# Designing a minibinder for a DUF4871 protein

A tryptophan set in a loop is the most distinctive residue of this site on a DUF4871 domain-containing protein from Bacillaceae. The site also offers hydrophobic side chains on strands and glutamates in loops.

Target sequence: MQNIDWEVSETFNSGSYVMRGLPEKIGLIDAPFKKSIVKKYMWHFWGDIPDGELTVLAIREGSNEIVPALIVPSPEEERFVWTYDSPGGPNNGADASLPSNMQLDKKGKWALLVYLGEKYFDNIVVEVN

The starting binder has 71 residues and three helices: SPEEAERAIERIIKILEQLLKNDDLSPDLKKQVRKFIKRFRRVRKRSRGYDRRDSDWEKAFDKFFRLFRRQ

Predicted complex (target, then binder):
């Protein structure tokens, strides 16, 4: 966490998409994050992928707060959740993929700490405008 | 289900306990993580205890955890 490299994660190509993350490990199809806007993002994983559900802990640079970032649609209202579904099969050049809605409520750099099941997998740093 | 909610609470507690062992975590962030662990442990205790049917654990789950899905 203190050792989070607060540089926005690099982009790389996989399949027909530009992804943001770490090549051959983890990536999102690159798409803008805008303050307080819910959008769907496509997670991709490579290598030895732990079994289990996706959990994301979000931390903004300079903040002492850990917050949820995943959004689940609801008939009444969208809700933040810590944990979502498990990744599916190969897609877009990755060994596994998973769509999820996300919302980040403040501008700046955010580290998204990714767990699969109970195991930490890696993090991605994104810029929210 | 209550069982699914309890397993989800157990998972997030384990994740937070693992995170707390990171020596590079700032003291303020460790304090925040400890507060979350205590809160989730209290929710877990109520879900196992005397007032299992109490809706407070369902509200805590919905607010801080994963969407509760009815079967």
């Amino acid at each position: 966490m203190q050792n989070i490299d607060w540089e926005v994660s690099e982009t790389f190509n996989s399949g027909s998409y530009v992804m943001r993350g770490l090549p051959e490990k983890i990536g999102l199809i690159d798409a803008p994050f805008k303050k307080s806007i819910v959008k769907k993002y496509m997670w991709h994983f490579w290598g030895d992928i732990p079994d289990g559900e996706l959990t994301v802990l979000a931390i903004r640079e300079g903040s002492n707060e850990i917050v949820p970032a995943l959004i689940v649609p609801s008939p009444e209202e969208e809700r933040f959740v810590w944990t979502y579904d498990s990744p599916g099969g190969p897609n877009n050049g990755a060994d596994a993929s998973l769509p999820s809605n996300m919302q980040l409520d403040k501008k700046g750099k955010w580290a998204l700490l990714v767990y699969l099941g109970e195991k930490y997998f890696d993090n991605i740093v994104v810029e929210v405008n | 289900s209550p069982e699914e909610a309890e397993r989800a609470i157990e998972r997030i507690i384990k994740i937070l306990e693992q995170l707390l062992k990171n020596d590079d975590l700032s003291p303020d962030l460790k304090k925040q993580v400890r507060k979350f662990i205590k809160r989730f442990r209290r929710v877990r205790k109520r879900s196992r205890g005397y007032d299992r049917r109490d809706s407070d654990w369902e509200k805590a789950f919905d607010k801080f955890f994963r969407l509760f899905r009815r079967q």

Structures and binding effects alike are predictions from computer-built interfaces, not measurements. Each mutant is made from, and compared with, the best design so far, called the parent sequence.

## 1. L19F, D62G

What happens with L19F in helix 1 and D62G in helix 3?

Result: Predicted binding is about the same. Binder L19 touches target M1, and the larger phenylalanine also reaches I66 and L113. Glycine gives up the salt bridge from binder D62 to target R79, so gain and loss may cancel. The starting design remains the parent sequence.

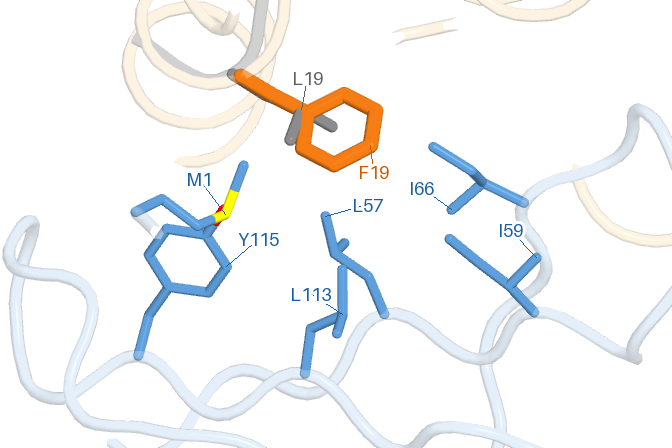
L19F near target M1, I66 and L113, with the old side chain gray, the new one orange and target residues blue. These views use one predicted model apiece and draw its polar contacts as dashes; a bond that most other predictions lack is treated as absent in the text.

## 2. R11Y, I15Q, V33S, R66Y

How do R11Y, I15Q, V33S and R66Y, spread over all three helices, affect binding?

Result: They are predicted to impair binding and are dropped. In the parent sequence, R11 pairs with target E53, and I15 rests on target T55, L57 and Y115. Polar glutamine may suit that largely hydrophobic patch poorly, but the mutant cannot be placed reliably, so its contacts are unknown.

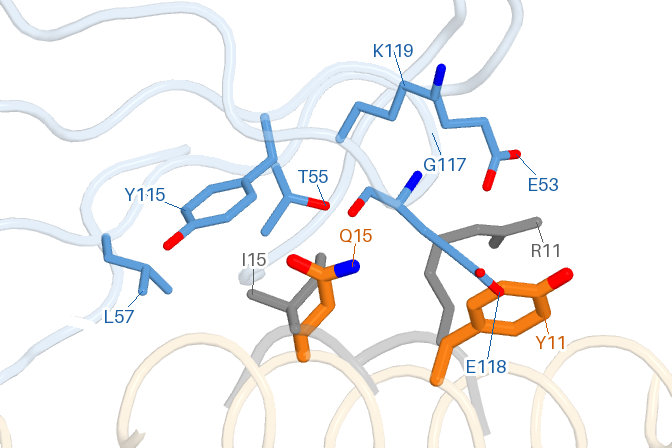
I15Q and R11Y, laid onto the parent's pose, near target E53, T55, L57 and Y115.

## 3. I12L, I15V, L29F, F65I

What follows from the hydrophobic exchanges I12L, I15V, L29F and F65I, all in helices?

Result: The predicted effect is negative, and the parent sequence stays. Beforehand, binder I12 and F65 meet the target tryptophan, W82, while binder L29 meets target N64 and I66. Shape may matter as well as hydrophobicity, though the new binding arrangement is too uncertain to show how.

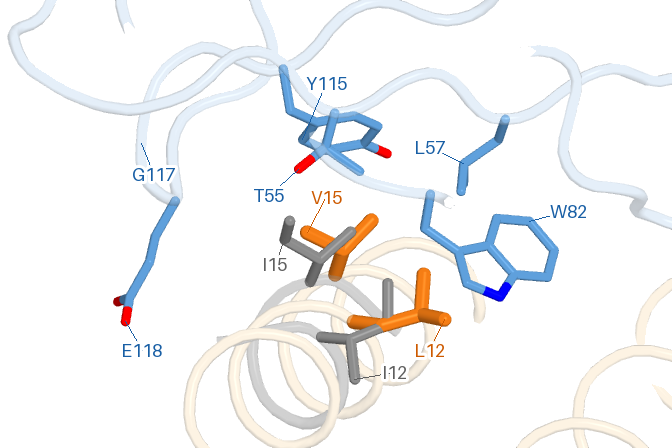
I15V and I12L with target T55, L57, W82 and Y115.

## 4. D23F, F64Q

What do D23F, in the loop after helix 1, and F64Q, in helix 3, do?

Result: They are expected to enhance affinity greatly. Binder D23 has no lasting contact, whereas F23 nestles against target Q2, I4, L113 and Y120. Binder N22 also gains a backbone hydrogen bond with target Q2, and F64Q removes only a faint touch on target W82. The ring's new hydrophobic packing is the likelier cause, although neither substitution is tested alone. This mutant becomes the parent sequence.

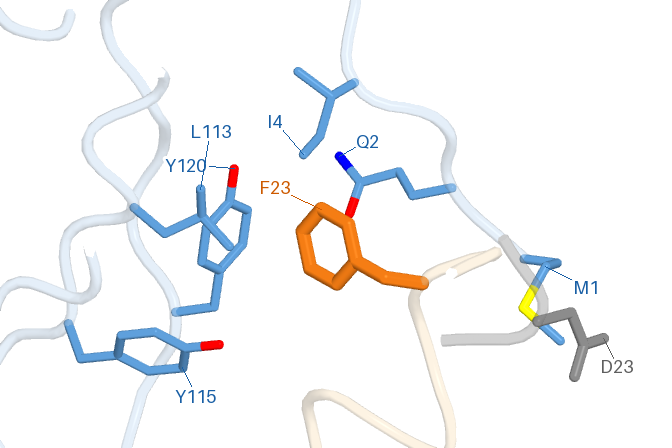
D23F, with the old binder laid onto the new pose, among target Q2, I4, L113 and Y120.

## 5. F23L, F36V

What if two phenylalanines become aliphatic, through F23L in the loop and F36V in helix 2?

Result: The pair is predicted to impair binding and is not kept. Binder L23 touches target Q2, N3 and I4 but misses L113 and Y120, and binder V36 loses the packing against target W82. Shorter reach at either position could be responsible.

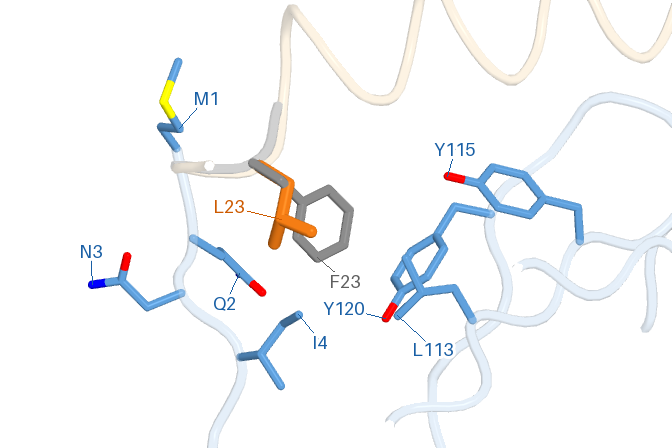
F23L beside target Q2, N3, I4, L113 and Y120.

## 6. R11M, Q18E, L19M, R66M

How does a mutant fare with R11M, Q18E and L19M in helix 1 and R66M in helix 3?

Result: The set is expected to reduce affinity, so it is discarded. Binder M11 loses the salt bridge to target E53, while binder E18 hydrogen-bonds to target Y115 in place of the E118 backbone. Binder M19 settles against target I66 and L113, but helix 2 loses contacts with target E65 and I66. No single cause stands out.

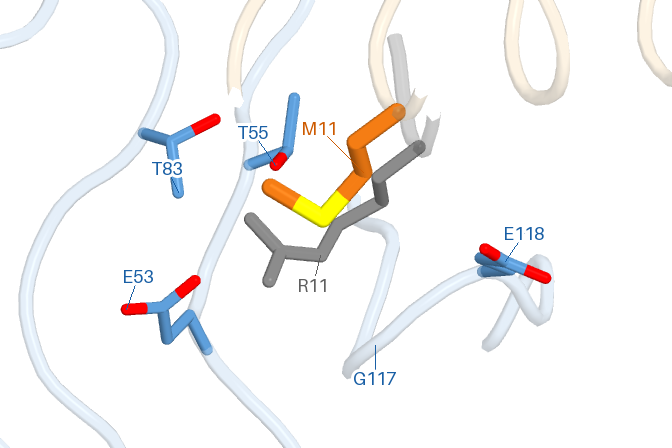
R11M near target E53, T83, G117 and E118.

## 7. F23Y, L67D

What is the effect of F23Y in the loop with L67D in helix 3?

Result: The predicted effect is negative. Binder Y23 keeps the ring's packing and adds hydrogen bonds to target Q2 and Y120, while binder D67 loses leucine's contact with target R79. That loss, or the cost of stripping water from the hydroxyl, may outweigh the new bonds. Neither substitution is kept.

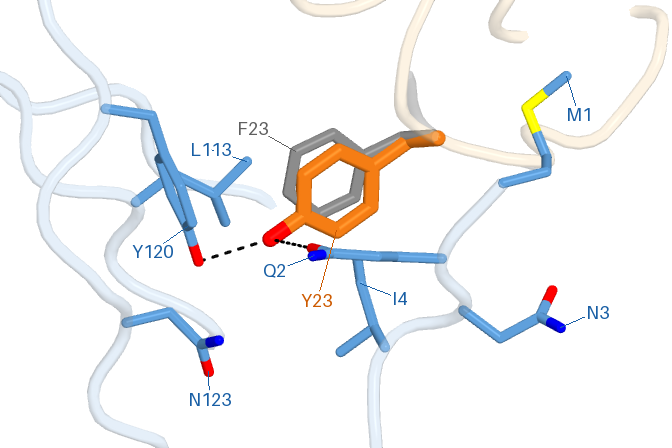
F23Y among target Q2, I4, L113 and Y120.

## 8. K14L, F23V, D28E, F36Y

What comes of K14L, F23V, D28E and F36Y, running from helix 1 into helix 2?

Result: They are predicted to impair binding severely and are dropped. Of phenylalanine's target partners, binder V23 retains only I4. Binder L14 still touches target E118 but cannot form lysine's salt bridge. These losses plausibly outweigh a new hydrogen bond from binder Y36 to the target I66 backbone.

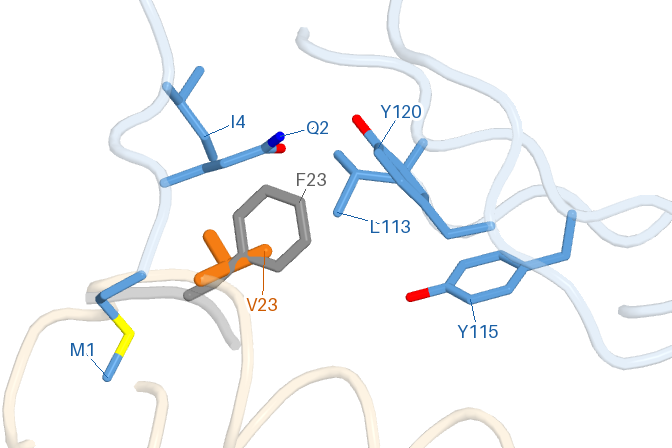
F23V with target I4, L113 and Y120.

## 9. K14R, I15L, D24G, R70M

How does binding respond to K14R and I15L in helix 1, D24G in the loop and R70M in helix 3?

Result: The predicted effect is strongly negative, and the parent sequence stands. Binder R14 preserves the salt bridge, but L15 loses target L57, G24 loses target M1 and M70 loses target F80. The whole binder shifts, perhaps because leucine branches differently from isoleucine or because glycine loosens the loop.

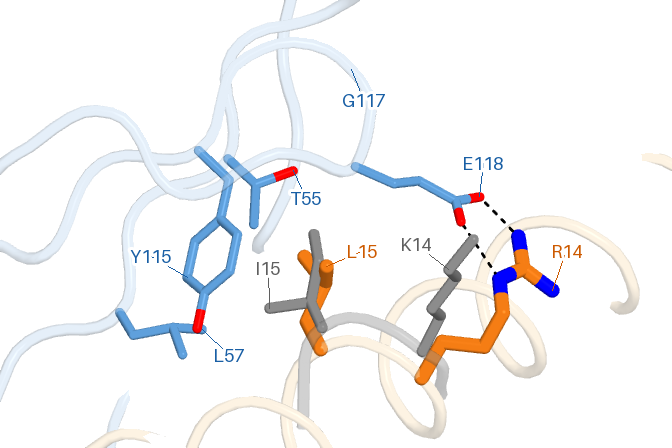
I15L and K14R near target T55, L57, Y115 and E118.

## 10. R11A, L19V, D24N, R70N

What happens when the helix substitutions R11A, L19V and R70N join D24N in the loop?

Result: Expected affinity hardly moves, and nothing is carried forward. Removing the binder arginines costs the salt bridge to target E53 and the contact with target F80. In possible compensation, binder V19 leans on target Y115 and binder N24 hydrogen-bonds to target N3.

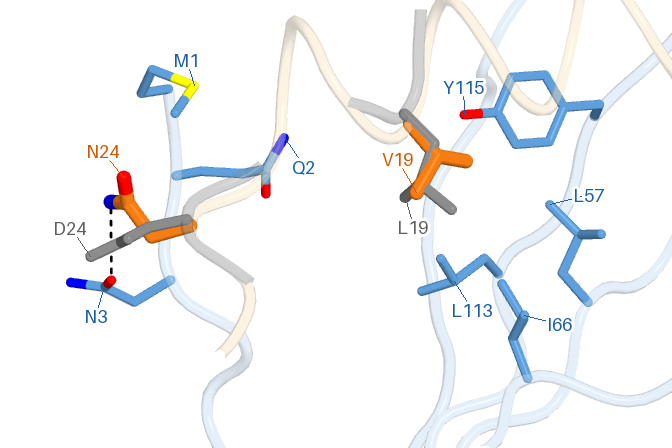
D24N and L19V with target M1, Q2, N3 and Y115.

## 11. R11H, L29Q, Q32Y, R70K

What do L29Q and Q32Y in helix 2 do alongside R11H and R70K?

Result: The predicted effect is neutral, leaving the parent sequence in place. Binder H11 trades the salt bridge for hydrogen bonds to target T55 and G117. Binder Q29 loses target I59, E65 and I66 but bonds to the S63 backbone. Binder Y32 covers target E65 and I66, which may make up the difference.

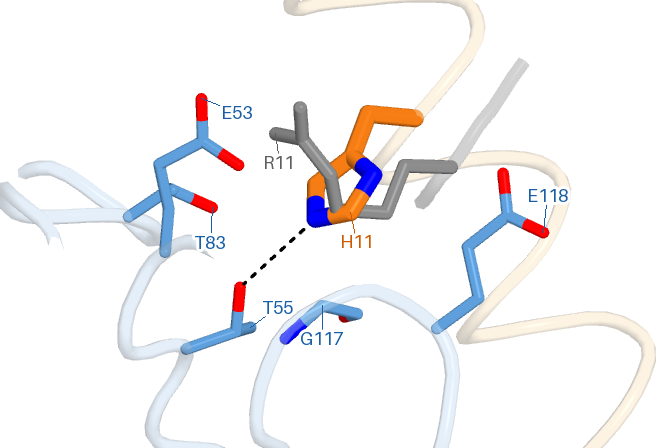
R11H beside target E53, T55, G117 and E118.

## 12. D24N, F68Y

How does D24N fare when paired with F68Y in helix 3?

Result: Little change in binding is predicted. Binder N24 again bonds to target N3, and binder Y68 reaches target W82 as well as P68. The added contacts bring no evident benefit, and the pair is not adopted.

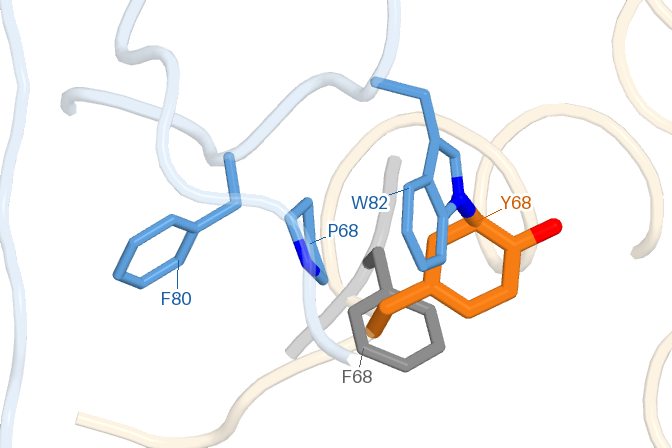
F68Y near target P68, F80 and W82.

## 13. I12L, Q18D, D24N, R69A

What if D24N comes with I12L and Q18D in helix 1 and R69A in helix 3?

Result: This combination is predicted to improve binding and becomes the parent sequence. Binder L12 stays on target W82, while binder D18 bonds to target Y115 instead of the E118 backbone. R69A removes a salt bridge to target E77, but also a positive charge close to target R79. Relief of that repulsion may help, since similar bonds to target Y115 and N3 bring no net gain in earlier mutants.

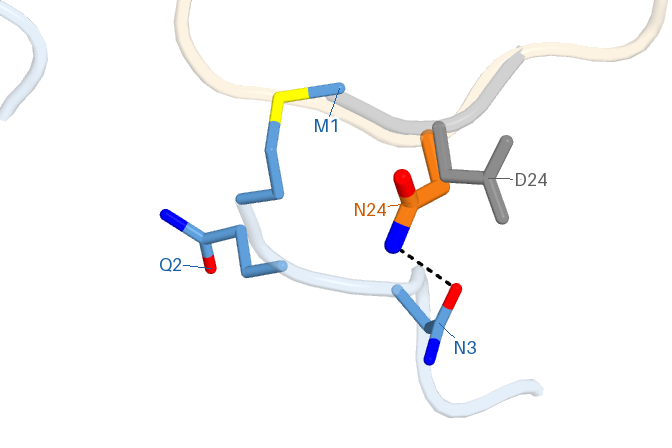
D24N beside target M1, Q2 and N3.

## 14. D28G, F36I, W57L, F65V

What follows from D28G and F36I in helix 2 with W57L and F65V in helix 3?

Result: The predicted effect is positive, and all four enter the parent sequence. Their own contacts do not explain it: the new residues at most graze the target, and binder V65 loses target W82. Elsewhere, binder L16, S26 and R70 gain contacts with target L57, N64 and F80, respectively. Smaller side chains may let the helices settle differently.

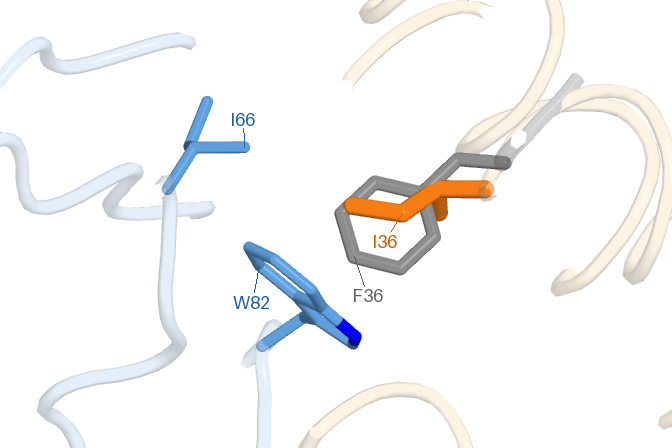
F36I with target I66 and W82.

## 15. L16D, F23Y, G28S, Q71E

How does L16D in helix 1 perform with F23Y, G28S and the C-terminal Q71E?

Result: Together they are expected to reduce affinity sharply, and none is kept. Binder L16 lies against target L57, but D16 only brushes it, and a charge is probably costly beside that hydrophobic residue. Binder Y23 again bonds to target Q2 and Y120, while binder S26 loses its bond to target N64.

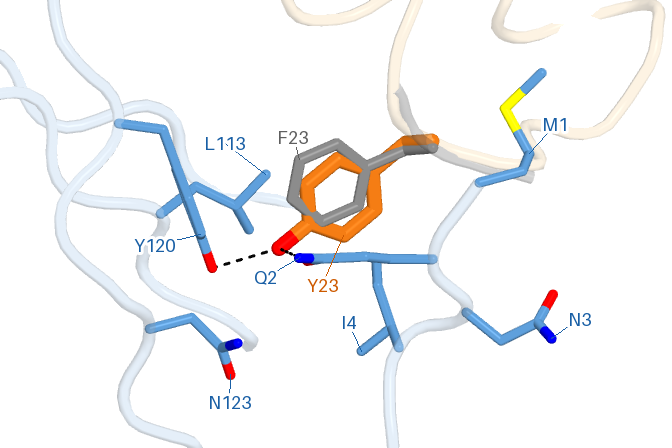
F23Y near target Q2, I4, L113 and Y120.

## 16. K14L, L19A, L29D, V65Y

What is the effect of K14L, L19A, L29D and V65Y across the three helices?

Result: A large negative effect is predicted, so the parent sequence stays. Binder L14 forfeits the salt bridge to target E118. Binder D29 loses target I59 and brings a negative charge near target E65 and hydrophobic I66. Both changes plausibly hurt, while binder Y65 makes no stable contact.

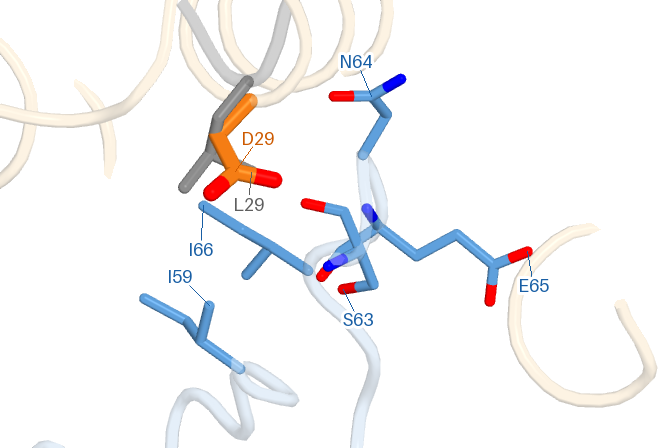
L29D among target I59, N64, E65 and I66.

## 17. R11A, L19V

What do R11A and L19V in helix 1 do without other substitutions?

Result: Predicted affinity is essentially unchanged, and the pair is left out. Binder A11 loses the salt bridge to target E53, while binder V19 sits more firmly on target L113 and Y115. Either that bridge contributes little or the packing offsets its loss.

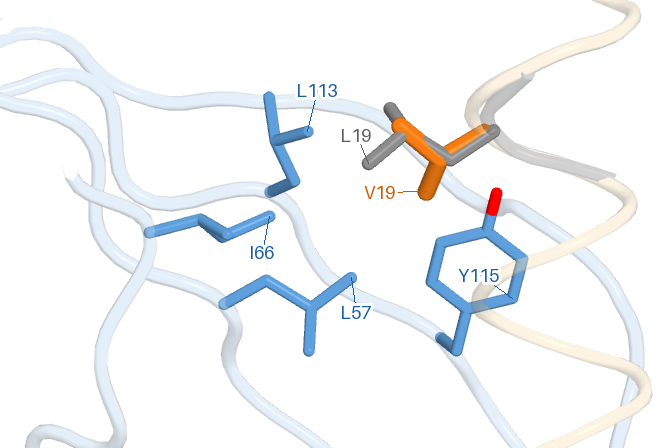
L19V with target L57, I66, L113 and Y115.

## 18. L12V, K21R, F23I, L29F

How do L12V and K21R in helix 1 combine with F23I in the loop and L29F in helix 2?

Result: They are predicted to impair binding and are dropped. Binder V12 keeps target W82. Binder I23 touches target I4 and Y120 but loses Q2 and L113, and binder F29 exchanges target I66 for S63. A poorer hydrophobic fit at 23 or 29 is a reasonable inference.

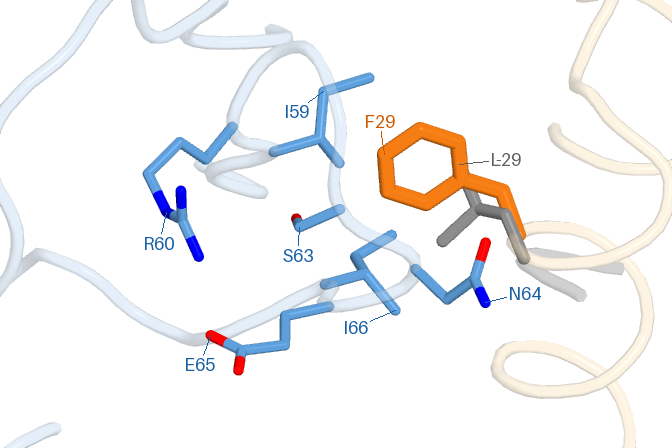
L29F beside target I59, S63, N64, E65 and I66.

## What this target wants from a binder

The best design is mutant 14, which carries the substitutions of mutants 4, 13 and 14 and is predicted to bind far better than the starting design.

Final sequence: SPEEAERAIERLIKILEDLLKNFNLSPGLKKQVRKIIKRFRRVRKRSRGYDRRDSDLEKAFDKQVRLFARQ

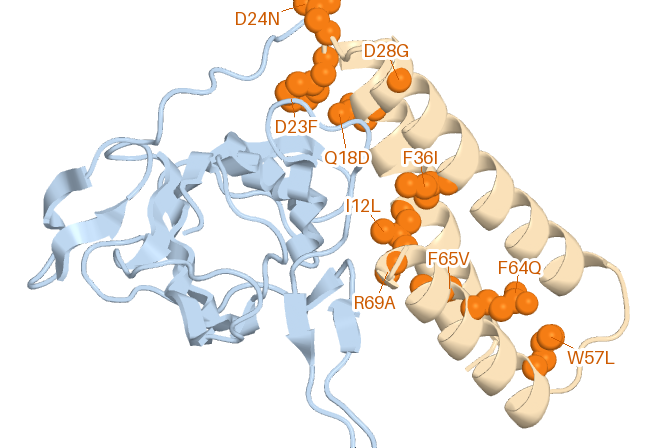
The final complex, with the target pale blue, the binder pale orange and side chains that differ from the start as orange spheres.

Substitutions always come in groups here, so individual roles are inferred. The predictions favor phenylalanine at binder position 23, reaching target L113 and Y120, and isoleucine at 15, against target T55, L57 and Y115. They also favor lysine at 14, paired with target E118. Every mutant that replaces one of these, even conservatively, has weaker predicted binding.

Around them, the favored design sets leucines at 12, 16 and 29 against target W82, L57 and the I59/I66 patch, respectively. Small polar side chains at 18, 24 and 26 hydrogen-bond to target Y115, N3 and N64. Binder positions 11 and 19 tolerate some variety.

The predictions argue against aspartate at binder positions 16 and 29, and possibly against a positive charge at 69, near target R79. They also show that extra hydrogen bonds or contacts do not by themselves make a better design.